The binder covers a mixed surface of a DUF695 domain-containing protein from Alphaproteobacteria, where helices, strands and long loops bring aromatic and charged side chains together. It is a nanobody of 123 residues, numbered sequentially along the chain, as is the target. Every structure and every effect on binding here is computed, resting on a prediction model's assessment of the interface rather than on measurement.

Target: MFIRFVCDRPVDGLDARAGFFVAAYELRDDPELDQYSAQYLEDLLAWFRENLQLPDRFSGSKHDREKEFTRGLSWFRPEADEAIDKAWELAAFLEMHGYQIELLKTDRPGNILYADDDQLVADPYAETPR

Starting binder: QVQLQESGGGLVQAGSSLRLACAATGSIFKFDAMGWYRQAPGKQRGMVAIISSDGSTDYADSVKGRFTISRDNAKNTVYLQMNSLKPEDTATYYCHAAKSPTSIFSADAVNYWGQGTQVTVSS

Predicted complex (target, then binder):
Amino acid sequence: MFIRFVCDRPVDGLDARAGFFVAAYELRDDPELDQYSAQYLEDLLAWFRENLQLPDRFSGSKHDREKEFTRGLSWFRPEADEAIDKAWELAAFLEMHGYQIELLKTDRPGNILYADDDQLVADPYAETPR
Amino acid sequence: QVQLQESGGGLVQAGSSLRLACAATGSIFKFDAMGWYRQAPGKQRGMVAIISSDGSTDYADSVKGRFTISRDNAKNTVYLQMNSLKPEDTATYYCHAAKSPTSIFSADAVNYWGQGTQVTVSS
Repeated sequence: MFIRFVCDRPVDGLDARAGFFVAAYELRDDPELDQYSAQYLEDLLAWFRENLQLPDRFSGSKHDREKEFTRGLSWFRPEADEAIDKAWELAAFLEMHGYQIELLKTDRPGNILYADDDQLVADPYAETPR
Repeated sequence: QVQLQESGGGLVQAGSSLRLACAATGSIFKFDAMGWYRQAPGKQRGMVAIISSDGSTDYADSVKGRFTISRDNAKNTVYLQMNSLKPEDTATYYCHAAKSPTSIFSADAVNYWGQGTQVTVSS
């Protein structure tokens, strides 16, 4: 099953909760966050930046360049062991700082917009968890 | 609170040029990408041009060779130079900025949008 972590924030333009990176960036930008927590969070976010591919937003499908692509929901593949372990570490950190994080699972993420070995982005079906 | 303010839209004749500007203000100046999207009546909002934090750019095929995106980091401002304008370029143009460790094309990015500026190109 594909895995998605969500927080209690809406997504503009979709009937869905936002992925937990929204909470992570909110927390990082909080001026009251202590220095050690801020560094720990930045290291977690840096791991994702260094170890996940960015979806092909620049030169993949010609048709995708002229579409609003921000409506897709991101999912980890079940085989992405290291990314899932880091995601649990981030989720635990966010919960320690007062965020409510929920795990969603599905075999039906939607119409695939992007996929690689660790992740996919999909336009959700009606039955896809949100 | 991040705010994006567009300027430079207007009514012009086909073949003319316009330059859009978008100034970002607020507590956050580190965006992984900034860009321009447009929406014509009856169409979906579509990507026009994106510039990433490393300076790389991408364009919709319909504007390649005519539009140029650039960024002035000192002013925290992104520009869209639009040359050889056509009536088909008529749309509301929106400034966009994003933070994401995975994608600016996902609902999991932190997305910011401007209010939009109208560009109208007459024959």

Each variant is built on the incumbent, the best design so far, and compared with it. Substitutions are always in the binder.

## Variant 1

Problem: D58 in CDR2 packs on target F58 and forms a salt bridge with target R65. What does D58N do?

Solution: Predicted affinity is about unchanged, and the starting design remains the incumbent. N58 only grazes target D56, while binder F105 gains packing on target F58. The salt bridge seems dispensable, or the new packing makes up for it.

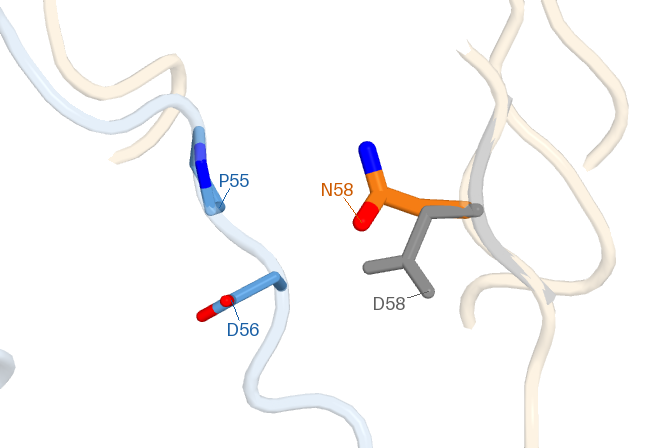
D58N near target P55 and D56, with the old side chain gray (overlaid on the new pose), the new one orange and target residues blue. In every panel, a dashed line is a polar contact in that particular model; the discussion ignores those that don't recur across predictions.

## Variant 2

Problem: In CDR3, K99 packs on target Y25 and pairs with target D29, S103 touches target P55, and F105 rests on target R57 and F69. How do K99F, S103Y and F105L fare?

Solution: The modelled interface deteriorates, and no reliable pose emerges. A lost charge pair or crowding by the new rings could be responsible, but the three effects cannot be separated.

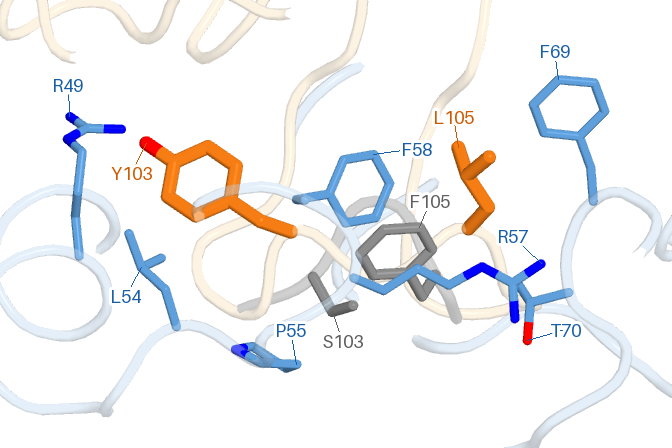
F105L and S103Y with target P55, R57, F58 and F69.

## Variant 3

Problem: Beyond F105, S106 hydrogen-bonds to target G72 and S74. D108 forms a salt bridge with target R4 and hydrogen-bonds to target G19 and S74. What follows from F105R, S106G and D108K?

Solution: Predicted affinity decreases sharply, with the binder's placement uncertain. Plausibly, lysine is repelled by target R4, while glycine lacks the serine's bonding hydroxyl.

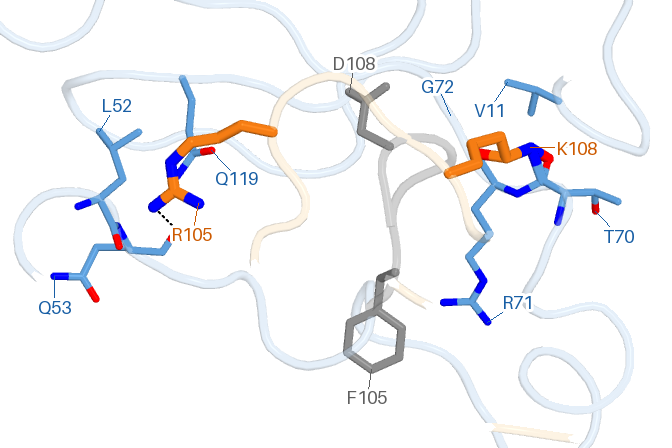
D108K and F105R with target T70, R71 and G72.

## Variant 4

Problem: What happens when D108Y alone replaces the aspartate that pairs with target R4?

Solution: The modelled interface deteriorates severely, leaving no dependable pose. This one substitution suffices, probably because a bulky, neutral ring cannot replace a compact carboxylate that both pairs with arginine and accepts backbone hydrogen bonds.

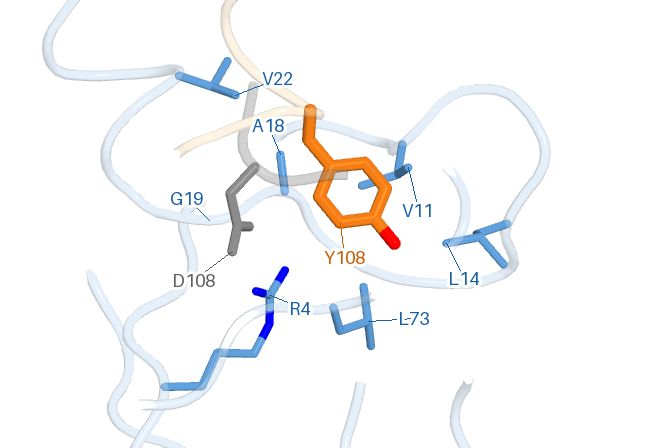
D108Y, overlaid on the earlier pose, with target R4, G19 and L73.

## Variant 5

Problem: F29 in CDR1 and D54 in CDR2 have no stable target contacts, and S103 touches target P55. What do F29T, D54S and S103N do?

Solution: Predicted affinity increases greatly, making this the incumbent. The pose shifts, and N103 hydrogen-bonds to target S74 and the backbone of target G72 while packing on target V121. Binder D32, R38 and Q44 gain contacts with target Y25, E66 and E68, respectively, though some others disappear. Asparagine's amide, both donor and acceptor, is a plausible cause. However, binder T29 and S54 may contribute without touching the target.

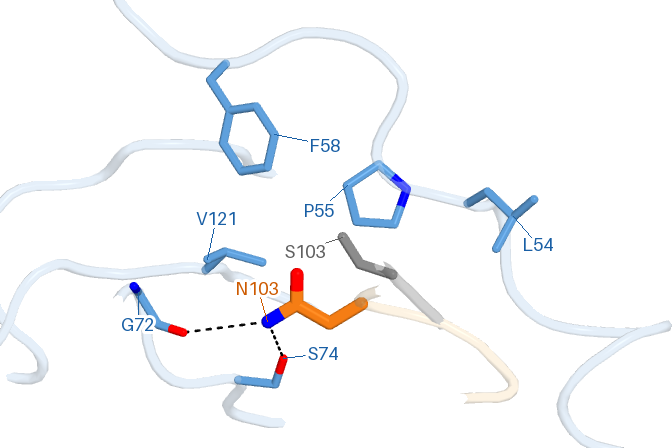
S103N with target G72, S74 and V121.

## Variant 6

Problem: F105 now packs on target P55 and F58, S106 contacts target T70 and G72, and D108 still pairs with target R4. How do F105K, S106W and D108N compare?

Solution: A large decrease in predicted affinity comes with an unresolved pose. Asparagine keeps aspartate's shape without its charge, which may matter, but the added lysine or bulky tryptophan could also be responsible.

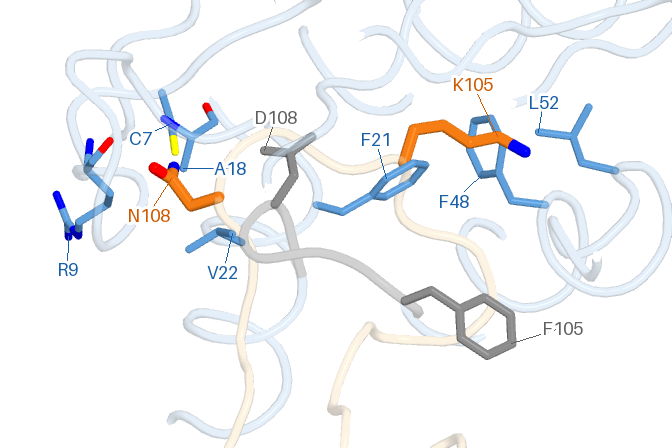
F105K and D108N, overlaid on the earlier pose, with target A18, F21 and V22.

## Variant 7

Problem: D32 in CDR1 hydrogen-bonds to target Y25 and pairs with target R49. S100 skims target Y25, and D108 engages target R4. What comes of D32Y, S100R and D108S?

Solution: The modelled interface deteriorates badly, and the binder cannot be placed with confidence. Removing both salt-bridging acids while adding an arginine probably suits this arginine-bearing surface poorly.

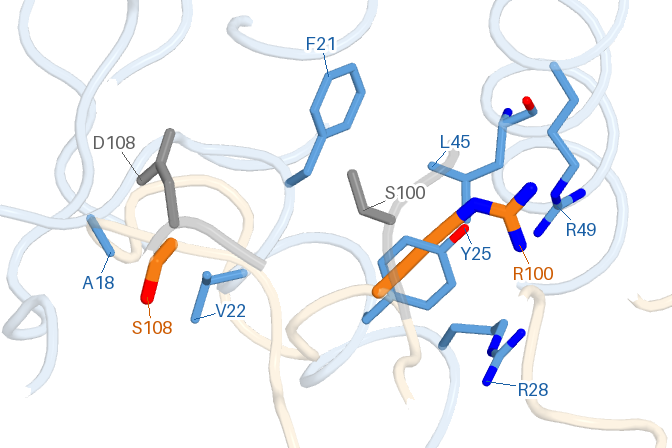
D108S and S100R, overlaid on the earlier pose, with target Y25, R28 and R49.

## Variant 8

Problem: The backbone of K30 in CDR1 hydrogen-bonds to target R28. What does K30R do?

Solution: Predicted affinity decreases steeply, although the charge is conserved. R30 pairs with target E42 but lies near the like-charged target R28. Despite gains in CDR3, binder D32, Q44 and M47 lose contacts with target Y25, E68 and K67, respectively. Those distributed losses may matter more than the arginine's own contacts.

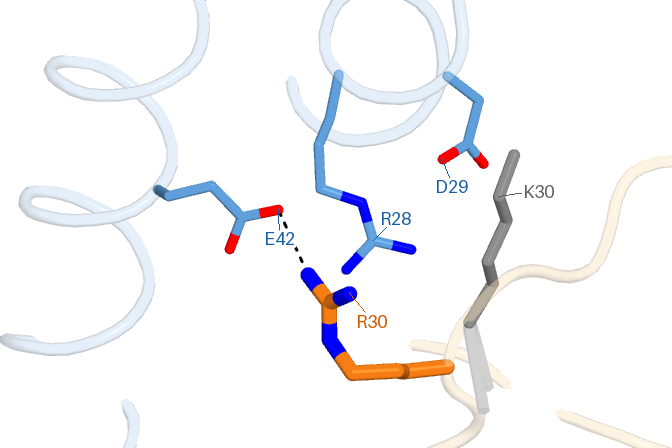
K30R with target R28, D29 and E42.

## Variant 9

Problem: K30 bonds to target R28, S52 in CDR2 has no stable contact, and F105 packs on target P55 and F58. What if K30R is combined with S52V and F105M?

Solution: The modelled interface improves, and this variant becomes the incumbent. R30 pairs with target E42 and this time keeps the backbone bond to target R28. V52 brushes target L54, while M105 packs on target F58 and K67 and retains a backbone bond to target T70. Since K30R alone is unfavorable, the gain presumably depends on one or both companions, perhaps through methionine's flexible fit.

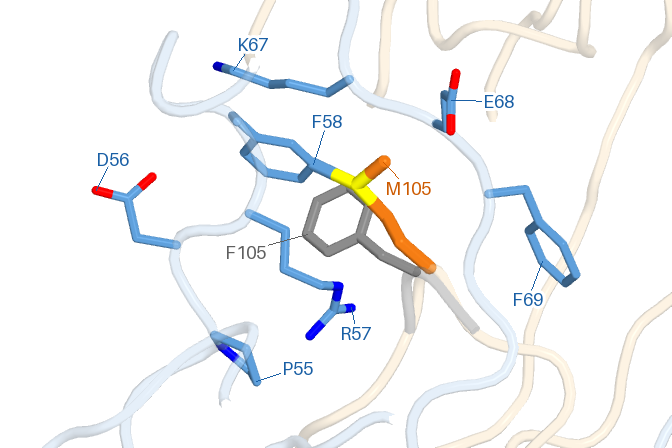
F105M with target R57, F58 and K67.

## Variant 10

Problem: T102 in CDR3 packs on target L52. What is the effect of T102W?

Solution: Predicted affinity decreases substantially. W102 reaches target F21, L52, L54 and Q119, but the pose shifts and binder P101 loses its packing on target F21 and Y25. The large ring seems to gain contacts at its neighbor's expense.

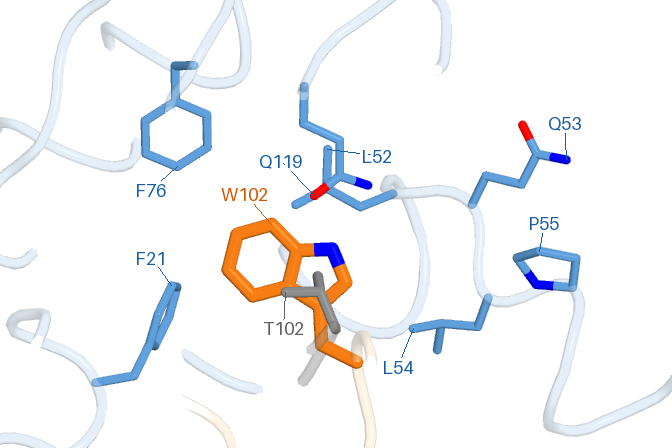
T102W with target F21, L52, L54 and Q119.

## Variant 11

Problem: M34 in CDR1 makes no lasting target contact. How does M34L fare?

Solution: Predicted affinity increases, giving a new incumbent. L34 does not engage the target either. Binder R30 exchanges target E42 for D29 and gains a bond to the backbone of target R28, while binder T29 loses its hydrogen bonds. Leucine may reposition CDR1 from within, though the contacts do not establish why this helps.

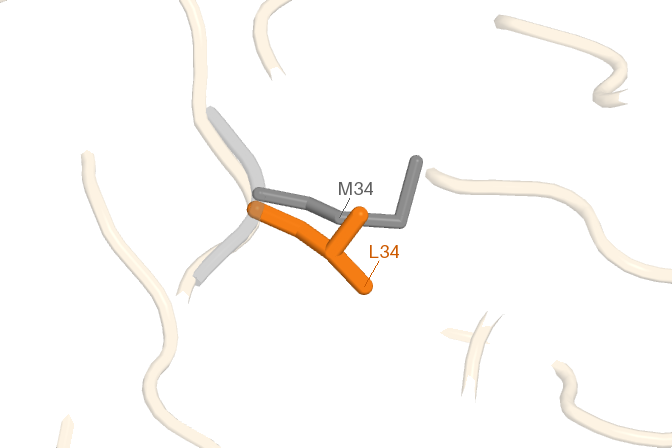
M34L, with no target residue close enough to draw.

## Variant 12

Problem: D32 engages target Y25 and R49, D58 packs on target R57 and F58, and S100 grazes target Y25. What do D32N, D58E and S100D produce?

Solution: The modelled interface deteriorates greatly, with no trustworthy pose. Losing the salt bridge to target R49 is a candidate explanation, although the other two substitutions remain suspects.

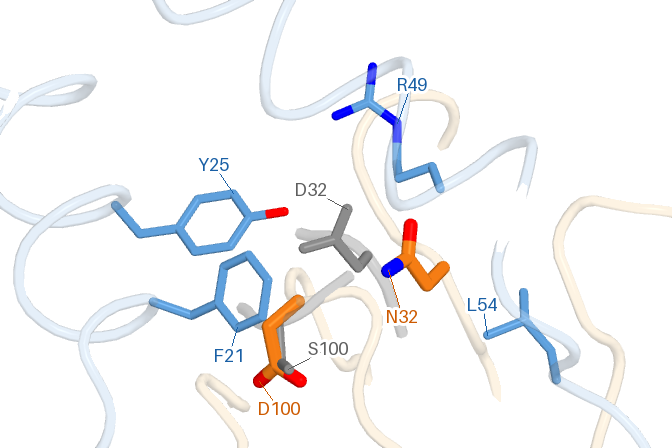
D32N and S100D with target F21, Y25 and R49.

## Variant 13

Problem: D32 and D108 pair with target R49 and R4, and V110 in CDR3 packs on target V22. What follows from D32S, D108Y and V110L?

Solution: Predicted affinity decreases heavily, and the docking is uncertain. Both salt bridges become impossible, a likely cause that obscures any effect of the larger leucine.

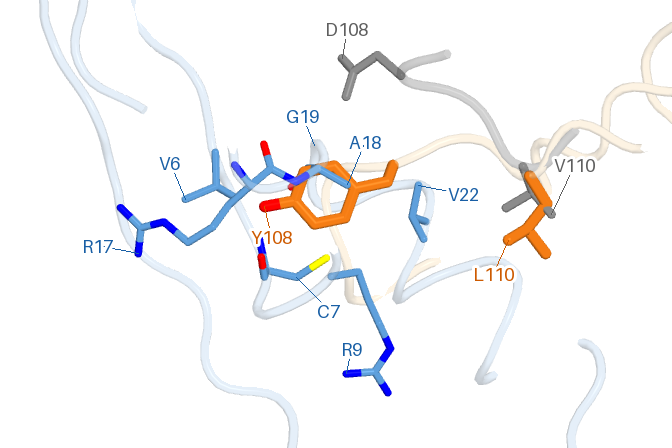
D108Y and V110L, overlaid on the earlier pose, with target A18, G19 and V22.

## Variant 14

Problem: In this incumbent, D108 contacts target R4, G19 and L73. What does D108Y do on its own here?

Solution: Again the modelled interface deteriorates drastically, without a credible pose. The gains elsewhere apparently cannot compensate for replacing this aspartate with tyrosine.

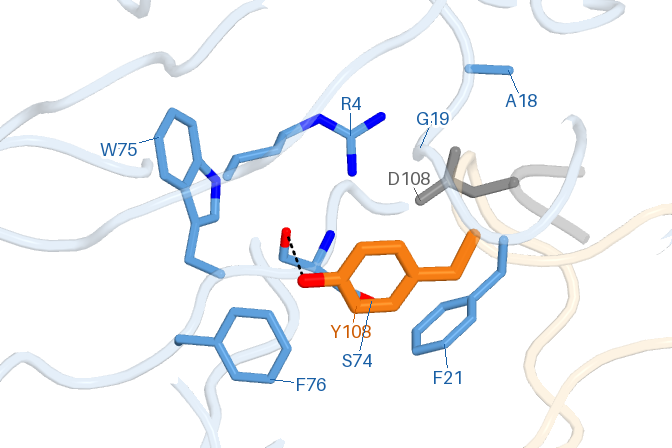
D108Y with target R4, G19 and S74.

## Variant 15

Problem: T57 in CDR2 has no stable contact, K99 touches target Y25 and pairs with target D29, and T102 rests on target L52. How do T57I, K99W and T102Q compare?

Solution: The decrease in predicted affinity is large. I57 stays unengaged, W99 packs on target F21, Y25, R28 and L45, and Q102 reaches target F21, L52 and F76. Yet the salt bridge from position 99 disappears, as do binder R30's hydrogen bonds to target R28 and binder D32's packing on target Y25. Added bulk may unseat CDR1.

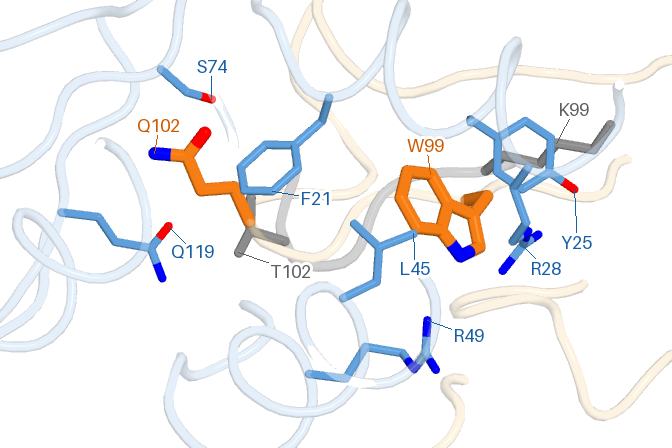
T102Q and K99W with target F21, Y25, R28 and L45.

## Variant 16

Problem: I50 in CDR2 has no stable contact, P101 packs on target F21, Y25, F48 and R49, and N103 bonds to target G72 and S74. What do I50Y, P101D and N103Y do?

Solution: The modelled interface deteriorates sharply, and no pose is well supported. Charge among the aromatic rings is probably costly, and tyrosine may not fit asparagine's site, but neither effect is isolated.

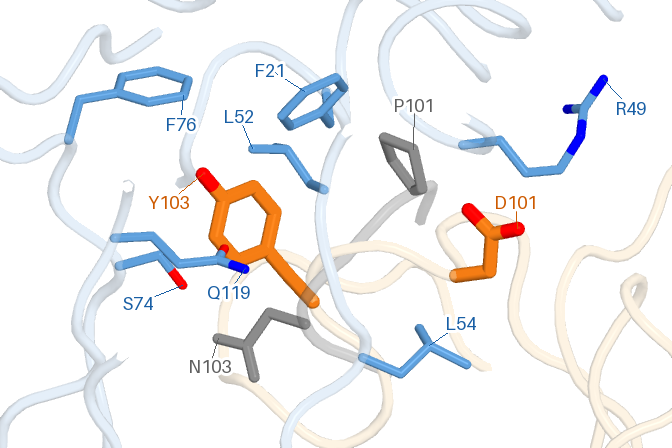
N103Y and P101D with target F21, R49 and S74.

## What the predictions favor

The best design is variant 11, carrying F29T, K30R, M34L, S52V, D54S, S103N and F105M. Its interface is confidently modelled, and its predicted affinity is far above the start's.

Final binder: QVQLQESGGGLVQAGSSLRLACAATGSITRFDALGWYRQAPGKQRGMVAIIVSSGSTDYADSVKGRFTISRDNAKNTVYLQMNSLKPEDTATYYCHAAKSPTNIMSADAVNYWGQGTQVTVSS

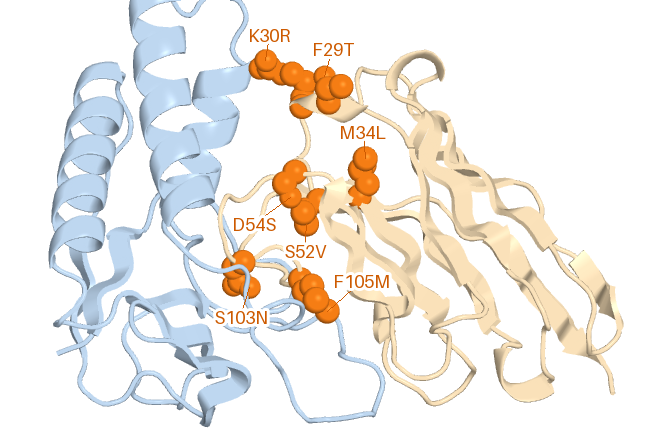
The final complex, with the target pale blue, the binder pale orange and side chains that differ from the start as orange spheres.

The predictions favor a binder anchored through CDR3. The clearest preference is aspartate at 108, facing target R4 and the backbone of target G19. With less isolated evidence, they favor aspartate at 32 for target R49, lysine at 99 for target D29, and compact, nonpolar proline at 101 against the target's aromatic cluster. Position 102 suits a small side chain, 103 an amide for target G72 and S74, and 105 a hydrophobic residue such as methionine.

Around this core, leucine at 34 appears to help indirectly, while arginine at 30 is acceptable only in the right context. The binder's framework adds Y37 and W113 against target F69, and R38 opposite target E66.

The changes to avoid are removing the acids at 32 and 108 and forcing large aromatic rings into CDR3, where extra local contacts can accompany a poorer modelled interface.